The starting design is a 63-residue minibinder with two helices: DEYRKEKEKLKRKYIEVAEKLLEIAKKEKNPKKKKILIILSFDFLESMEYFFYTVAGFFAALQ

Its target is a DUF3284 domain-containing protein from Streptococcus: MKVTRIGTVPIARLFETLLRSLQADYQENTGELLELQELQAGLTYIKQFGDKNQHSVGVKVLELQEPSLYRVHFQSNRGDEFITYECQALNQEETQVSYAYDFVAKDWFGKANHFLMSKLLTKSLERQFDAQLQALIRHAQEQEE

Co-folded model of the target and the binder:
Amino acid sequence: MKVTRIGTVPIARLFETLLRSLQADYQENTGELLELQELQAGLTYIKQFGDKNQHSVGVKVLELQEPSLYRVHFQSNRGDEFITYECQALNQEETQVSYAYDFVAKDWFGKANHFLMSKLLTKSLERQFDAQLQALIRHAQEQEE
Amino acid sequence: DEYRKEKEKLKRKYIEVAEKLLEIAKKEKNPKKKKILIILSFDFLESMEYFFYTVAGFFAALQ
């Protein structure tokens, strides 16, 4: 599943916003602040959540190729989720950004779950991902100094 | 804002699907199939929690 949007923001600014989002997520889940230049492919950490921290997801940065490519893997007992951000400069002031979501189920229930999601929620998921891209672009625009 | 608004709409749709699965399970006469539908309903809600904490939650850290 993939959504694409054009934002009035330079590509470097937009990609830096992605890096700051990763930095914030890493700090929230590990308690450690990494500098932006320390963020690289191969970075791993664990996210825990639920009322009693009973859920756990492994995060791995698969690709981090500034300013054009960011790919992350989320691994859990439910399966594997992949997100990919791709950025392309259209000119000095405009960037095309794409958000792609992929899921690989571990078992029959995961396949059934994904089928229900893809059949019943596709439109809503596309709206959610588009709203995420709009929020990303807005944050990048507001971070201008 | 639009991001938060769409997030809440999507959460409601996950819940609606889970509730529909339970309604179908309530009418199901085959006990094995009924059990599968109930499990799938709860599994769908758990998948929602994972989705919003991982994929959809990525930008929440910036707010």
């Amino acid at each position: 599943m993939k959504v694409t949007r054009i934002g009035t923001v330079p590509i470097a600014r937009l990609f830096e916003t992605l890096l700051r989002s990763l930095q914030a997520d890493y700090q929230e889940n590990t308690g450690e602040l990494l500098e932006l230049q320390e963020l690289q492919a191969g970075l791993t950490y664990i996210k825990q959540f639920g009322d009693k921290n009973q859920h756990s997801v492994g995060v791995k940065v698969l690709e981090l190729q500034e300013p054009s490519l960011y790919r992350v893997h989320f691994q859990s007992n439910r399966g594997d989720e992949f997100i990919t951000y791709e950025c392309q400069a259209l000119n000095q002031e405009e960037t095309q950004v794409s958000y792609a979501y992929d899921f690989v189920a571990k078992d029959w229930f995961g396949k059934a779950n994904h089928f229900l999601m893809s059949k019943l929620l596709t439109k809503s998921l596309e709206r959610q991902f588009d709203a995420q891209l709009q929020a990303l672009i807005r944050h990048a625009q507001e971070q201008e100094e | 804002d639009e991001y938060r608004k769409e997030k809440e709409k999507l959460k409601r749709k996950y819940i609606e699907v889970a509730e529909k699965l339970l309604e179908i399970a309530k009418k199901e006469k085959n006990p094995k199939k009924k059990k599968i539908l109930i499990i799938l309903s709860f599994d769908f809600l758990e998948s929602m929690e994972y989705f919003f904490y991982t994929v959809a939650g990525f930008f929440a850290a910036l707010q």

The binder's first helix lies along target residues Leu120 to Gln132. Its second runs from target Trp108 past the Arg78 loop and across a sheet, ending near target Ser21 and His139. All structures and binding outcomes here are computed, and none has been checked by experiment. Mutations are always in the binder.

## Step 1

Problem: What do Tyr3→Val and Lys13→Trp do to the starting design?

Solution: The predicted effect is strongly negative. Val3 still meets target Gln132 and adds Ala131, while Trp13 stays against target Leu121. Farther away, binder Thr54 loses its hydrogen bond to target Glu81, but the local contacts do not explain so large a drop.

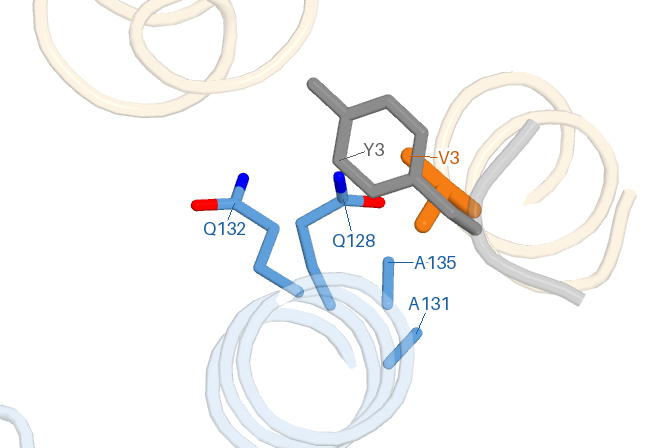
Tyr3→Val, with the old side chain gray, the new one orange, and target residues including Ala131 and Gln132 blue. In every panel, a dashed line is a polar contact in that particular model; some don't hold up in repeat predictions, and the text doesn't count them.

## Step 2

Problem: How do Asp1→Lys and Glu49→Asp fare?

Solution: The calculation disfavors them. Position 1 has no lasting target contact either way. Asp49, one carbon shorter than glutamate, hardly reaches target Phe49, so lost packing may contribute.

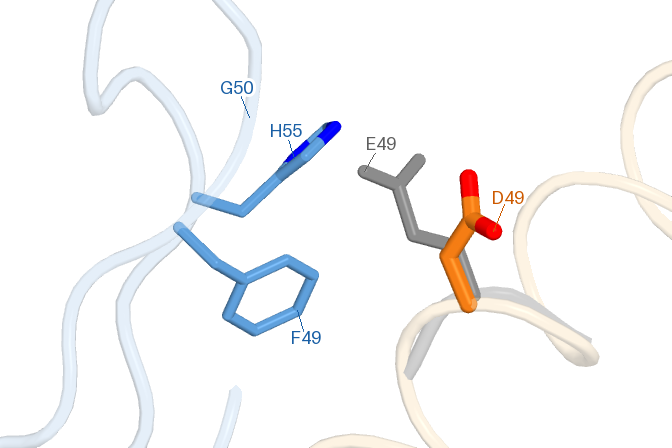
Glu49→Asp beside target Phe49, Gly50 and His55.

## Step 3

Problem: What follows from Glu6→Lys with Asp43→Glu?

Solution: Predicted affinity is lower. Lys6 puts a positive charge beside target Arg127, where there was a negative one. Glu43 keeps the salt bridge to target Arg78 but loses the side-chain hydrogen bond to Asn113. Either change could be responsible.

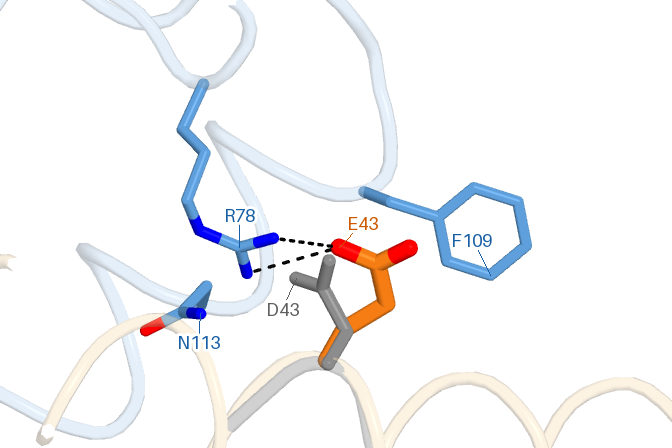
Asp43→Glu near target Arg78, Phe109 and Asn113.

## Step 4

Problem: What happens with Thr54→Arg and Gln63→Ser?

Solution: The pair is predicted to be harmful. Arg54 replaces a hydrogen bond to target Glu81 with a salt bridge, but leaves Val57 and takes over binder Val55's contact with target Ile83. Arginine may be too bulky for this part of the sheet. Ser63 gives up only a glancing contact with target His139.

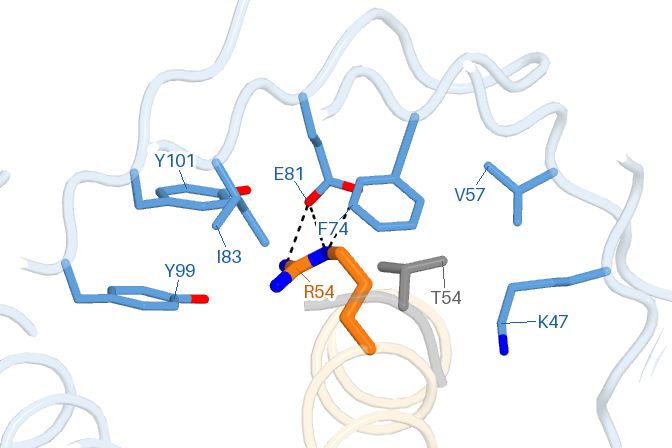
Thr54→Arg among target Val57, Phe74, Glu81 and Ile83.

## Step 5

Problem: What is the effect of Glu6→Ala and Leu62→Asn?

Solution: They are predicted to be harmless, but bring no gain and are not kept. Ala6 still touches target Arg127, though not Ala131, and Asn62 lets go of target Ser21 and His139. These contacts appear dispensable in this design.

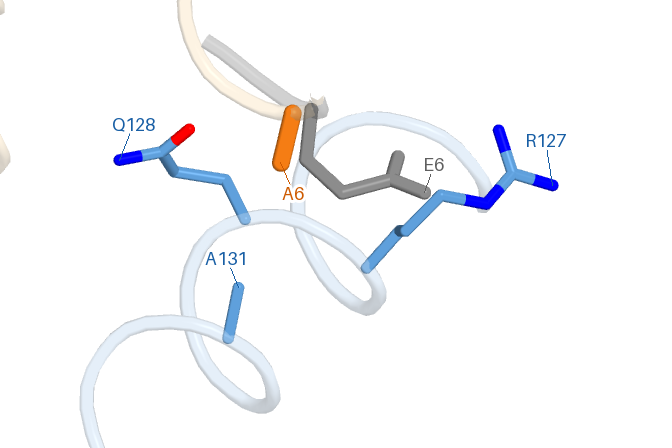
Glu6→Ala beside target Arg127, Gln128 and Ala131.

## Step 6

Problem: How does the design respond to Tyr53→Lys and Val55→Ala?

Solution: The calculation favors this pair, making it the best design so far. Lys53 rests on target Phe49, as tyrosine did. Val55 touched target Phe74, Glu81, Ile83, Tyr99 and Tyr101; Ala55 packs against Tyr101 alone, but its backbone now hydrogen-bonds to target Tyr99 and Gln132. The smaller side chain may let the helix settle closer, although neither mutation is tested alone. Both carry forward.

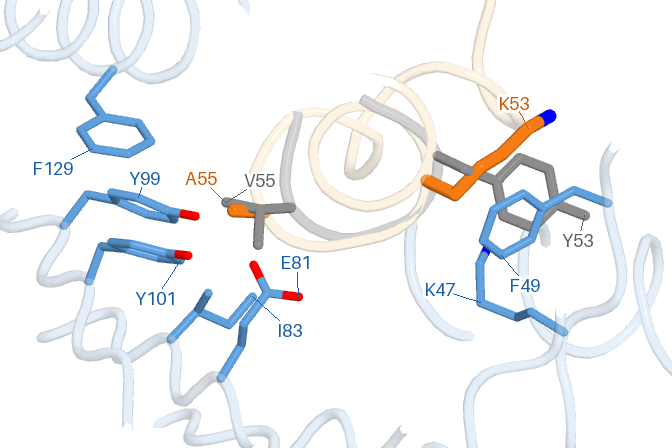
Val55→Ala and Tyr53→Lys with target Phe49, Tyr99 and Tyr101.

## Step 7

Problem: What do Tyr14→Phe and Phe59→Val do to this new design?

Solution: Predicted affinity is about the same, and neither is kept. Phe14 retains target Leu121 and adds Met117. Val59 holds target Gln132 but loses Ala135, Leu136 and His139, so the larger ring's reach seems unnecessary.

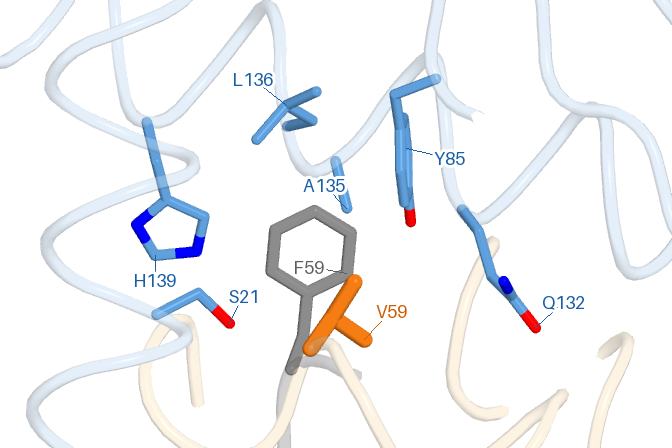
Phe59→Val near target Gln132, Ala135, Leu136 and His139.

## Step 8

Problem: What comes of Glu6→Asp with Glu49→Tyr?

Solution: The predicted effect is negative. In the best design so far, Glu6 forms a salt bridge with target Arg127, which the shorter aspartate loses. Tyr49 gains packing on target Phe49, Gly50 and His55 and a hydrogen bond to the Gly50 backbone, while binder Glu46 loses that histidine. The losses may outweigh the additions.

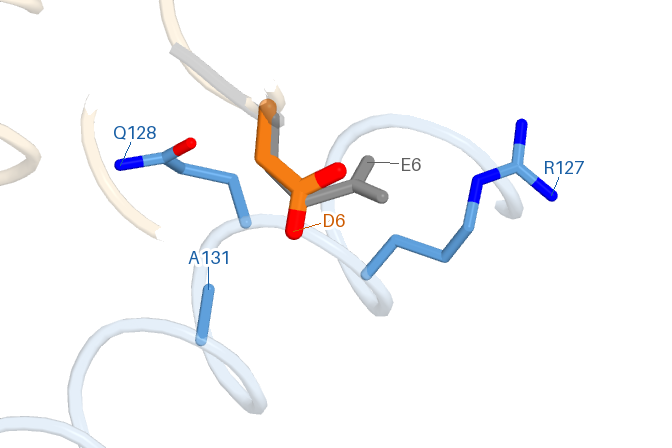
Glu6→Asp beside target Arg127 and Ala131.

## Step 9

Problem: How do Leu10→Phe and Ser47→Leu fare?

Solution: They are disfavored by the calculation. Phe10 trades target Gln128 for Leu121, which binder Lys13 and Phe44 no longer touch. Leu47 lies against target Arg78, Asn113 and His114 but cannot make serine's hydrogen bond to Asn113. A hydrophobic side chain probably suits this polar patch poorly.

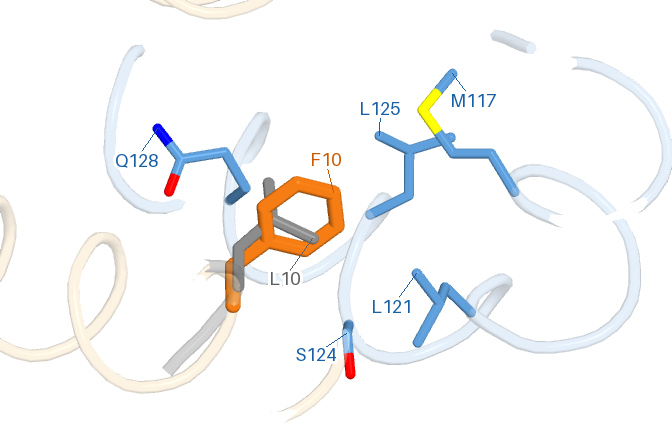
Leu10→Phe among target Leu121, Ser124, Leu125 and Gln128.

## Step 10

Problem: What happens with Ile39→Leu and Glu46→Val?

Solution: The predicted effect is neutral, so the design stays as it was. Leu39 draws back from target Phe109, which binder Leu40 picks up. Val46 leaves target His55 and exchanges its salt bridge with Arg78 for simple packing, suggesting that this bridge is not essential.

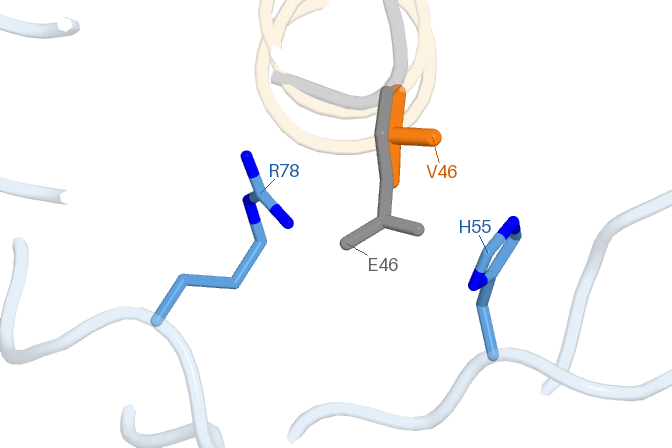
Glu46→Val with target His55 and Arg78.

## Step 11

Problem: What follows from Tyr3→Phe with Phe59→Val?

Solution: Predicted affinity is higher, and both mutations join the best design so far. Phe3 stays on target Gln132, and Val59 again keeps only that partner. Elsewhere, binder Phe51 gains target Gln128, and binder Phe58 gains target Asp25 and Val72. Val59 gave no gain alongside Phe14, which hints that removing the hydroxyl at position 3 matters, alone or in combination.

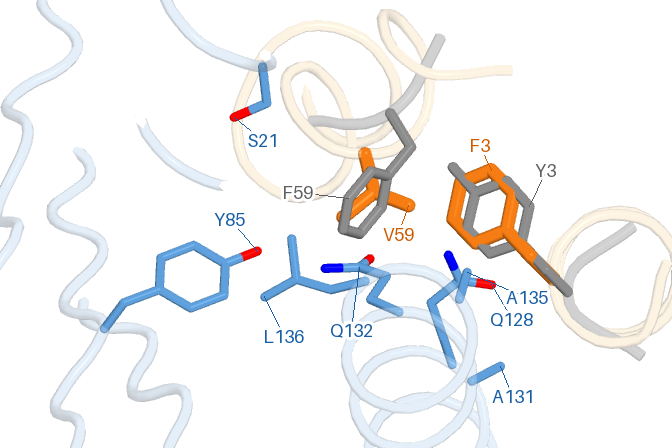
Phe59→Val and Tyr3→Phe around target Gln132, Ala135 and Leu136.

## Step 12

Problem: What is the effect of Ser47→Ala and Ala61→Asn?

Solution: Together they are predicted to be harmful. Ala47 lacks the hydroxyl that bonded to target Asn113. Asn61 keeps target Ala24 and Asp25 and adds a hydrogen bond to the latter, but binder Phe51, Thr54 and Phe58 lose packing on target Gln128, Glu81 and Asp25, respectively. The helix may sit less snugly.

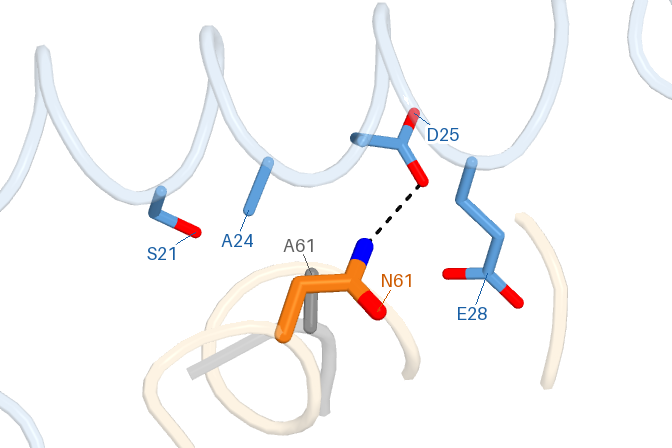
Ala61→Asn beside target Ala24 and Asp25.

## Step 13

Problem: How does the design respond to Leu21→Tyr and Phe58→Val?

Solution: Its predicted affinity is lower. Tyr21 reaches target Leu116, which leucine only grazed. However, Phe58 filled a largely hydrophobic pocket that includes target Leu22, Tyr70, Val72, Phe74 and Ile83. Val58 manages only packing on target Tyr85 and a backbone hydrogen bond to Ser21, probably leaving the pocket underfilled.

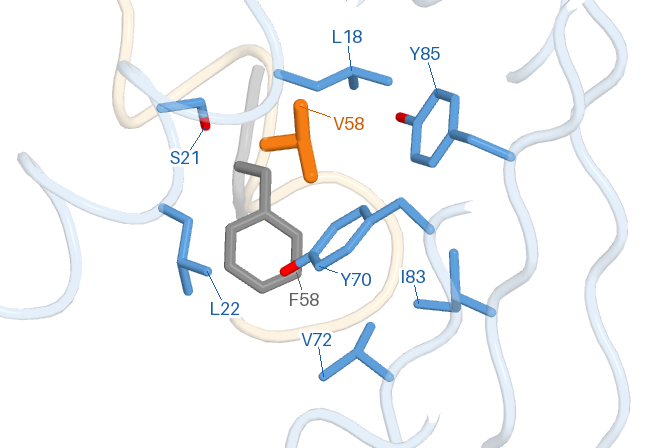
Phe58→Val among target Leu22, Tyr70, Val72, Ile83 and Tyr85.

## Step 14

Problem: What comes of Lys13→Ile with Tyr14→Asp?

Solution: The calculation strongly disfavors them. Both original residues lay against target Leu121. The variant cannot be placed reliably, so its contacts are unknown, but a charged aspartate facing that hydrophobic surface is a plausible cause.

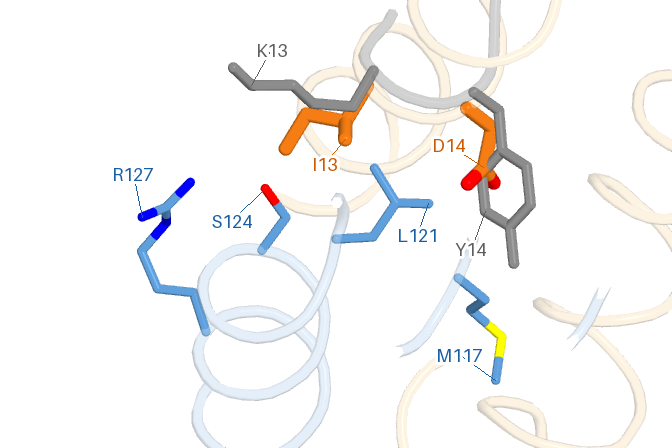
Lys13→Ile and Tyr14→Asp, overlaid on the earlier design's pose, near target Met117 and Leu121.

## Step 15

Problem: How do Tyr14→Phe and Ala61→Asn fare?

Solution: Their predicted effect is negative. Phe14 again adds target Met117. Asn61 bonds to target Asp25 but leaves Ala24, and the three packing losses of step 12 recur. Since Phe14 was tolerated in step 7, suspicion falls on the asparagine.

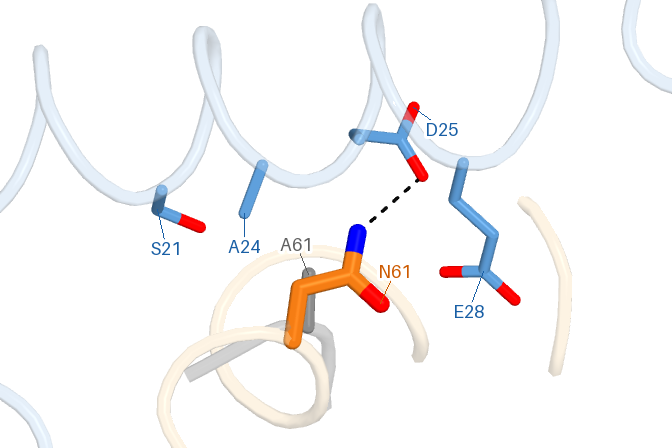
Ala61→Asn near target Ser21, Ala24 and Asp25.

## Step 16

Problem: What happens with Glu6→Gln and Ala61→Asn?

Solution: The combination is predicted to be harmful. Uncharged Gln6 still touches target Arg127 and Ala131 but forfeits the salt bridge, while Asn61 behaves as in step 15. Setbacks with three different partners suggest that its hydrogen bond does not repay the disturbed packing.

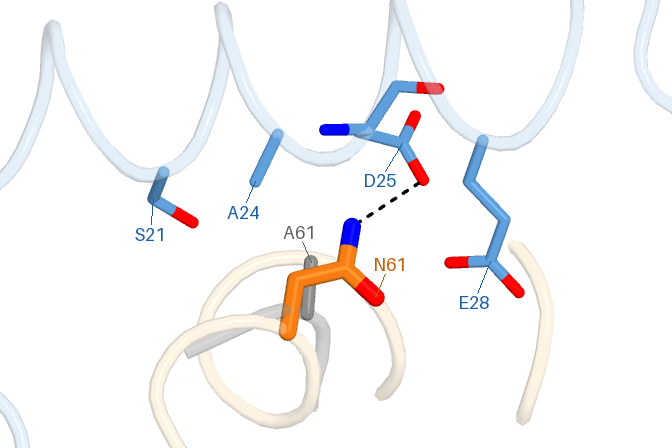
Ala61→Asn with target Ala24, Asp25 and Glu28.

## Step 17

Problem: What follows from Tyr14→Phe with Phe58→Val?

Solution: Predicted affinity falls. Phe14 gains target Met117 as before, while Val58 again gives up the ring's broad contacts for target Tyr85 and Ser21. As in step 13, the vacated pocket is the likelier cause.

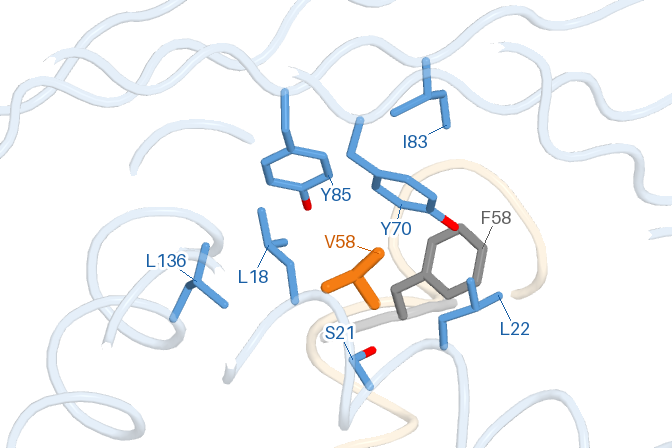
Phe58→Val among target Ser21, Leu22, Tyr70 and Tyr85.

## Step 18

Problem: What is the effect of Leu10→Glu and Ala55→Tyr?

Solution: They are predicted to be very harmful, and no dependable model of the complex emerges. Leu10 lay on target Ser124, Leu125 and Gln128, where glutamate might bury a charge. Ala55 sat close to target Tyr99 and Tyr101, where a large ring may not fit.

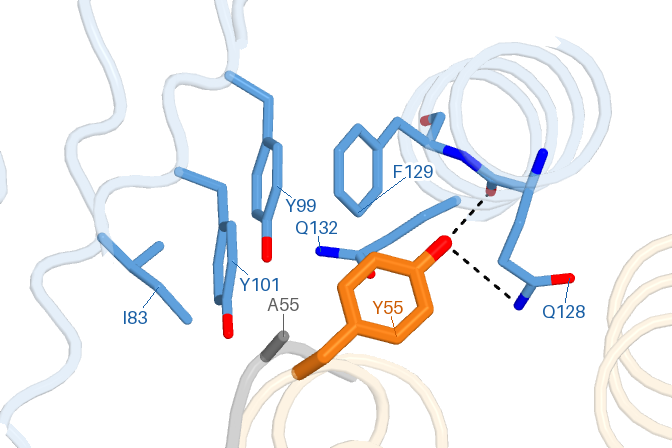
Ala55→Tyr near target Tyr99, Tyr101 and Gln132.

## Step 19

Problem: How do Asp43→Gln and Leu62→Tyr fare?

Solution: The calculation disfavors the pair. Gln43 touches target Phe109 but loses the salt bridge to Arg78 and the hydrogen bonds to Asn113; binder Ser47 loses its bond to that asparagine too. Tyr62 leaves target Arg20 and His139 and only brushes Ser21. Losing position 62's contacts was tolerated in step 5, so the broken polar network probably matters more.

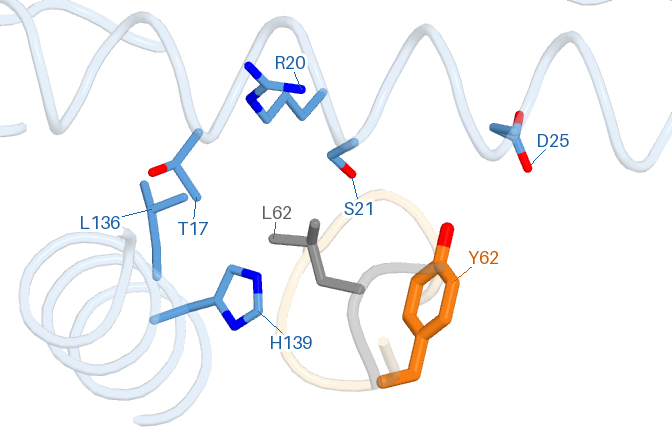
Leu62→Tyr near target Arg20, Ser21 and His139.

## The best design and its lessons

The best design overall comes from step 11 and carries Tyr3→Phe, Tyr53→Lys, Val55→Ala and Phe59→Val. The calculation favors it by a large margin over the start and models its interface with confidence.

Its sequence is: DEFRKEKEKLKRKYIEVAEKLLEIAKKEKNPKKKKILIILSFDFLESMEYFFKTAAGFVAALQ

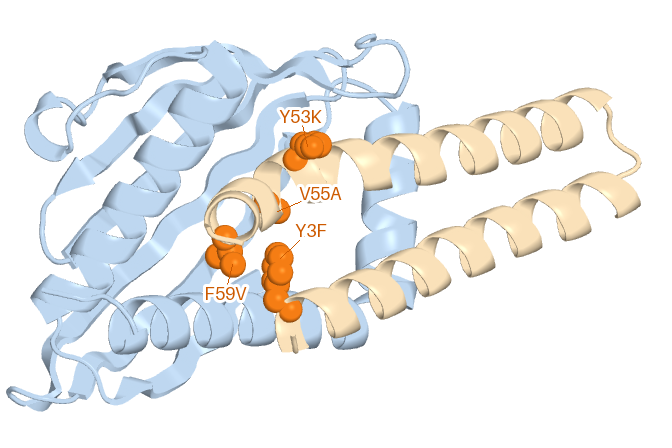
The final complex, with the target pale blue, the binder pale orange, and side chains that differ from the start as orange spheres.

Because the mutations came in pairs, preferences at single positions are inferences. On the binder's first helix, the predictions favor leucine at 10 and an aromatic ring at 14, facing target Leu125 and Leu121, along with phenylalanine at 3. Glutamate at 6 suits target Arg127, although alanine was tolerated before that salt bridge formed.

On the second helix, they favor short polar side chains, Asp43 and Ser47, at the patch formed by target Arg78 and Asn113. Farther along, size appears decisive: a large ring at 58 to fill the hydrophobic pocket, compact threonine at 54, and alanine at 55 and 61, with valine sufficient at 59. Binder Phe44, Tyr50 and Phe51 also make broad contacts but were never varied, while positions 39, 46 and 62 tolerated some change.

The predictions argue against acids at 10 and 14, a positive charge at 6, bulk at 54 and 55, and a small side chain at 58. They also caution against gaining a hydrogen bond or salt bridge at the expense of the surrounding packing.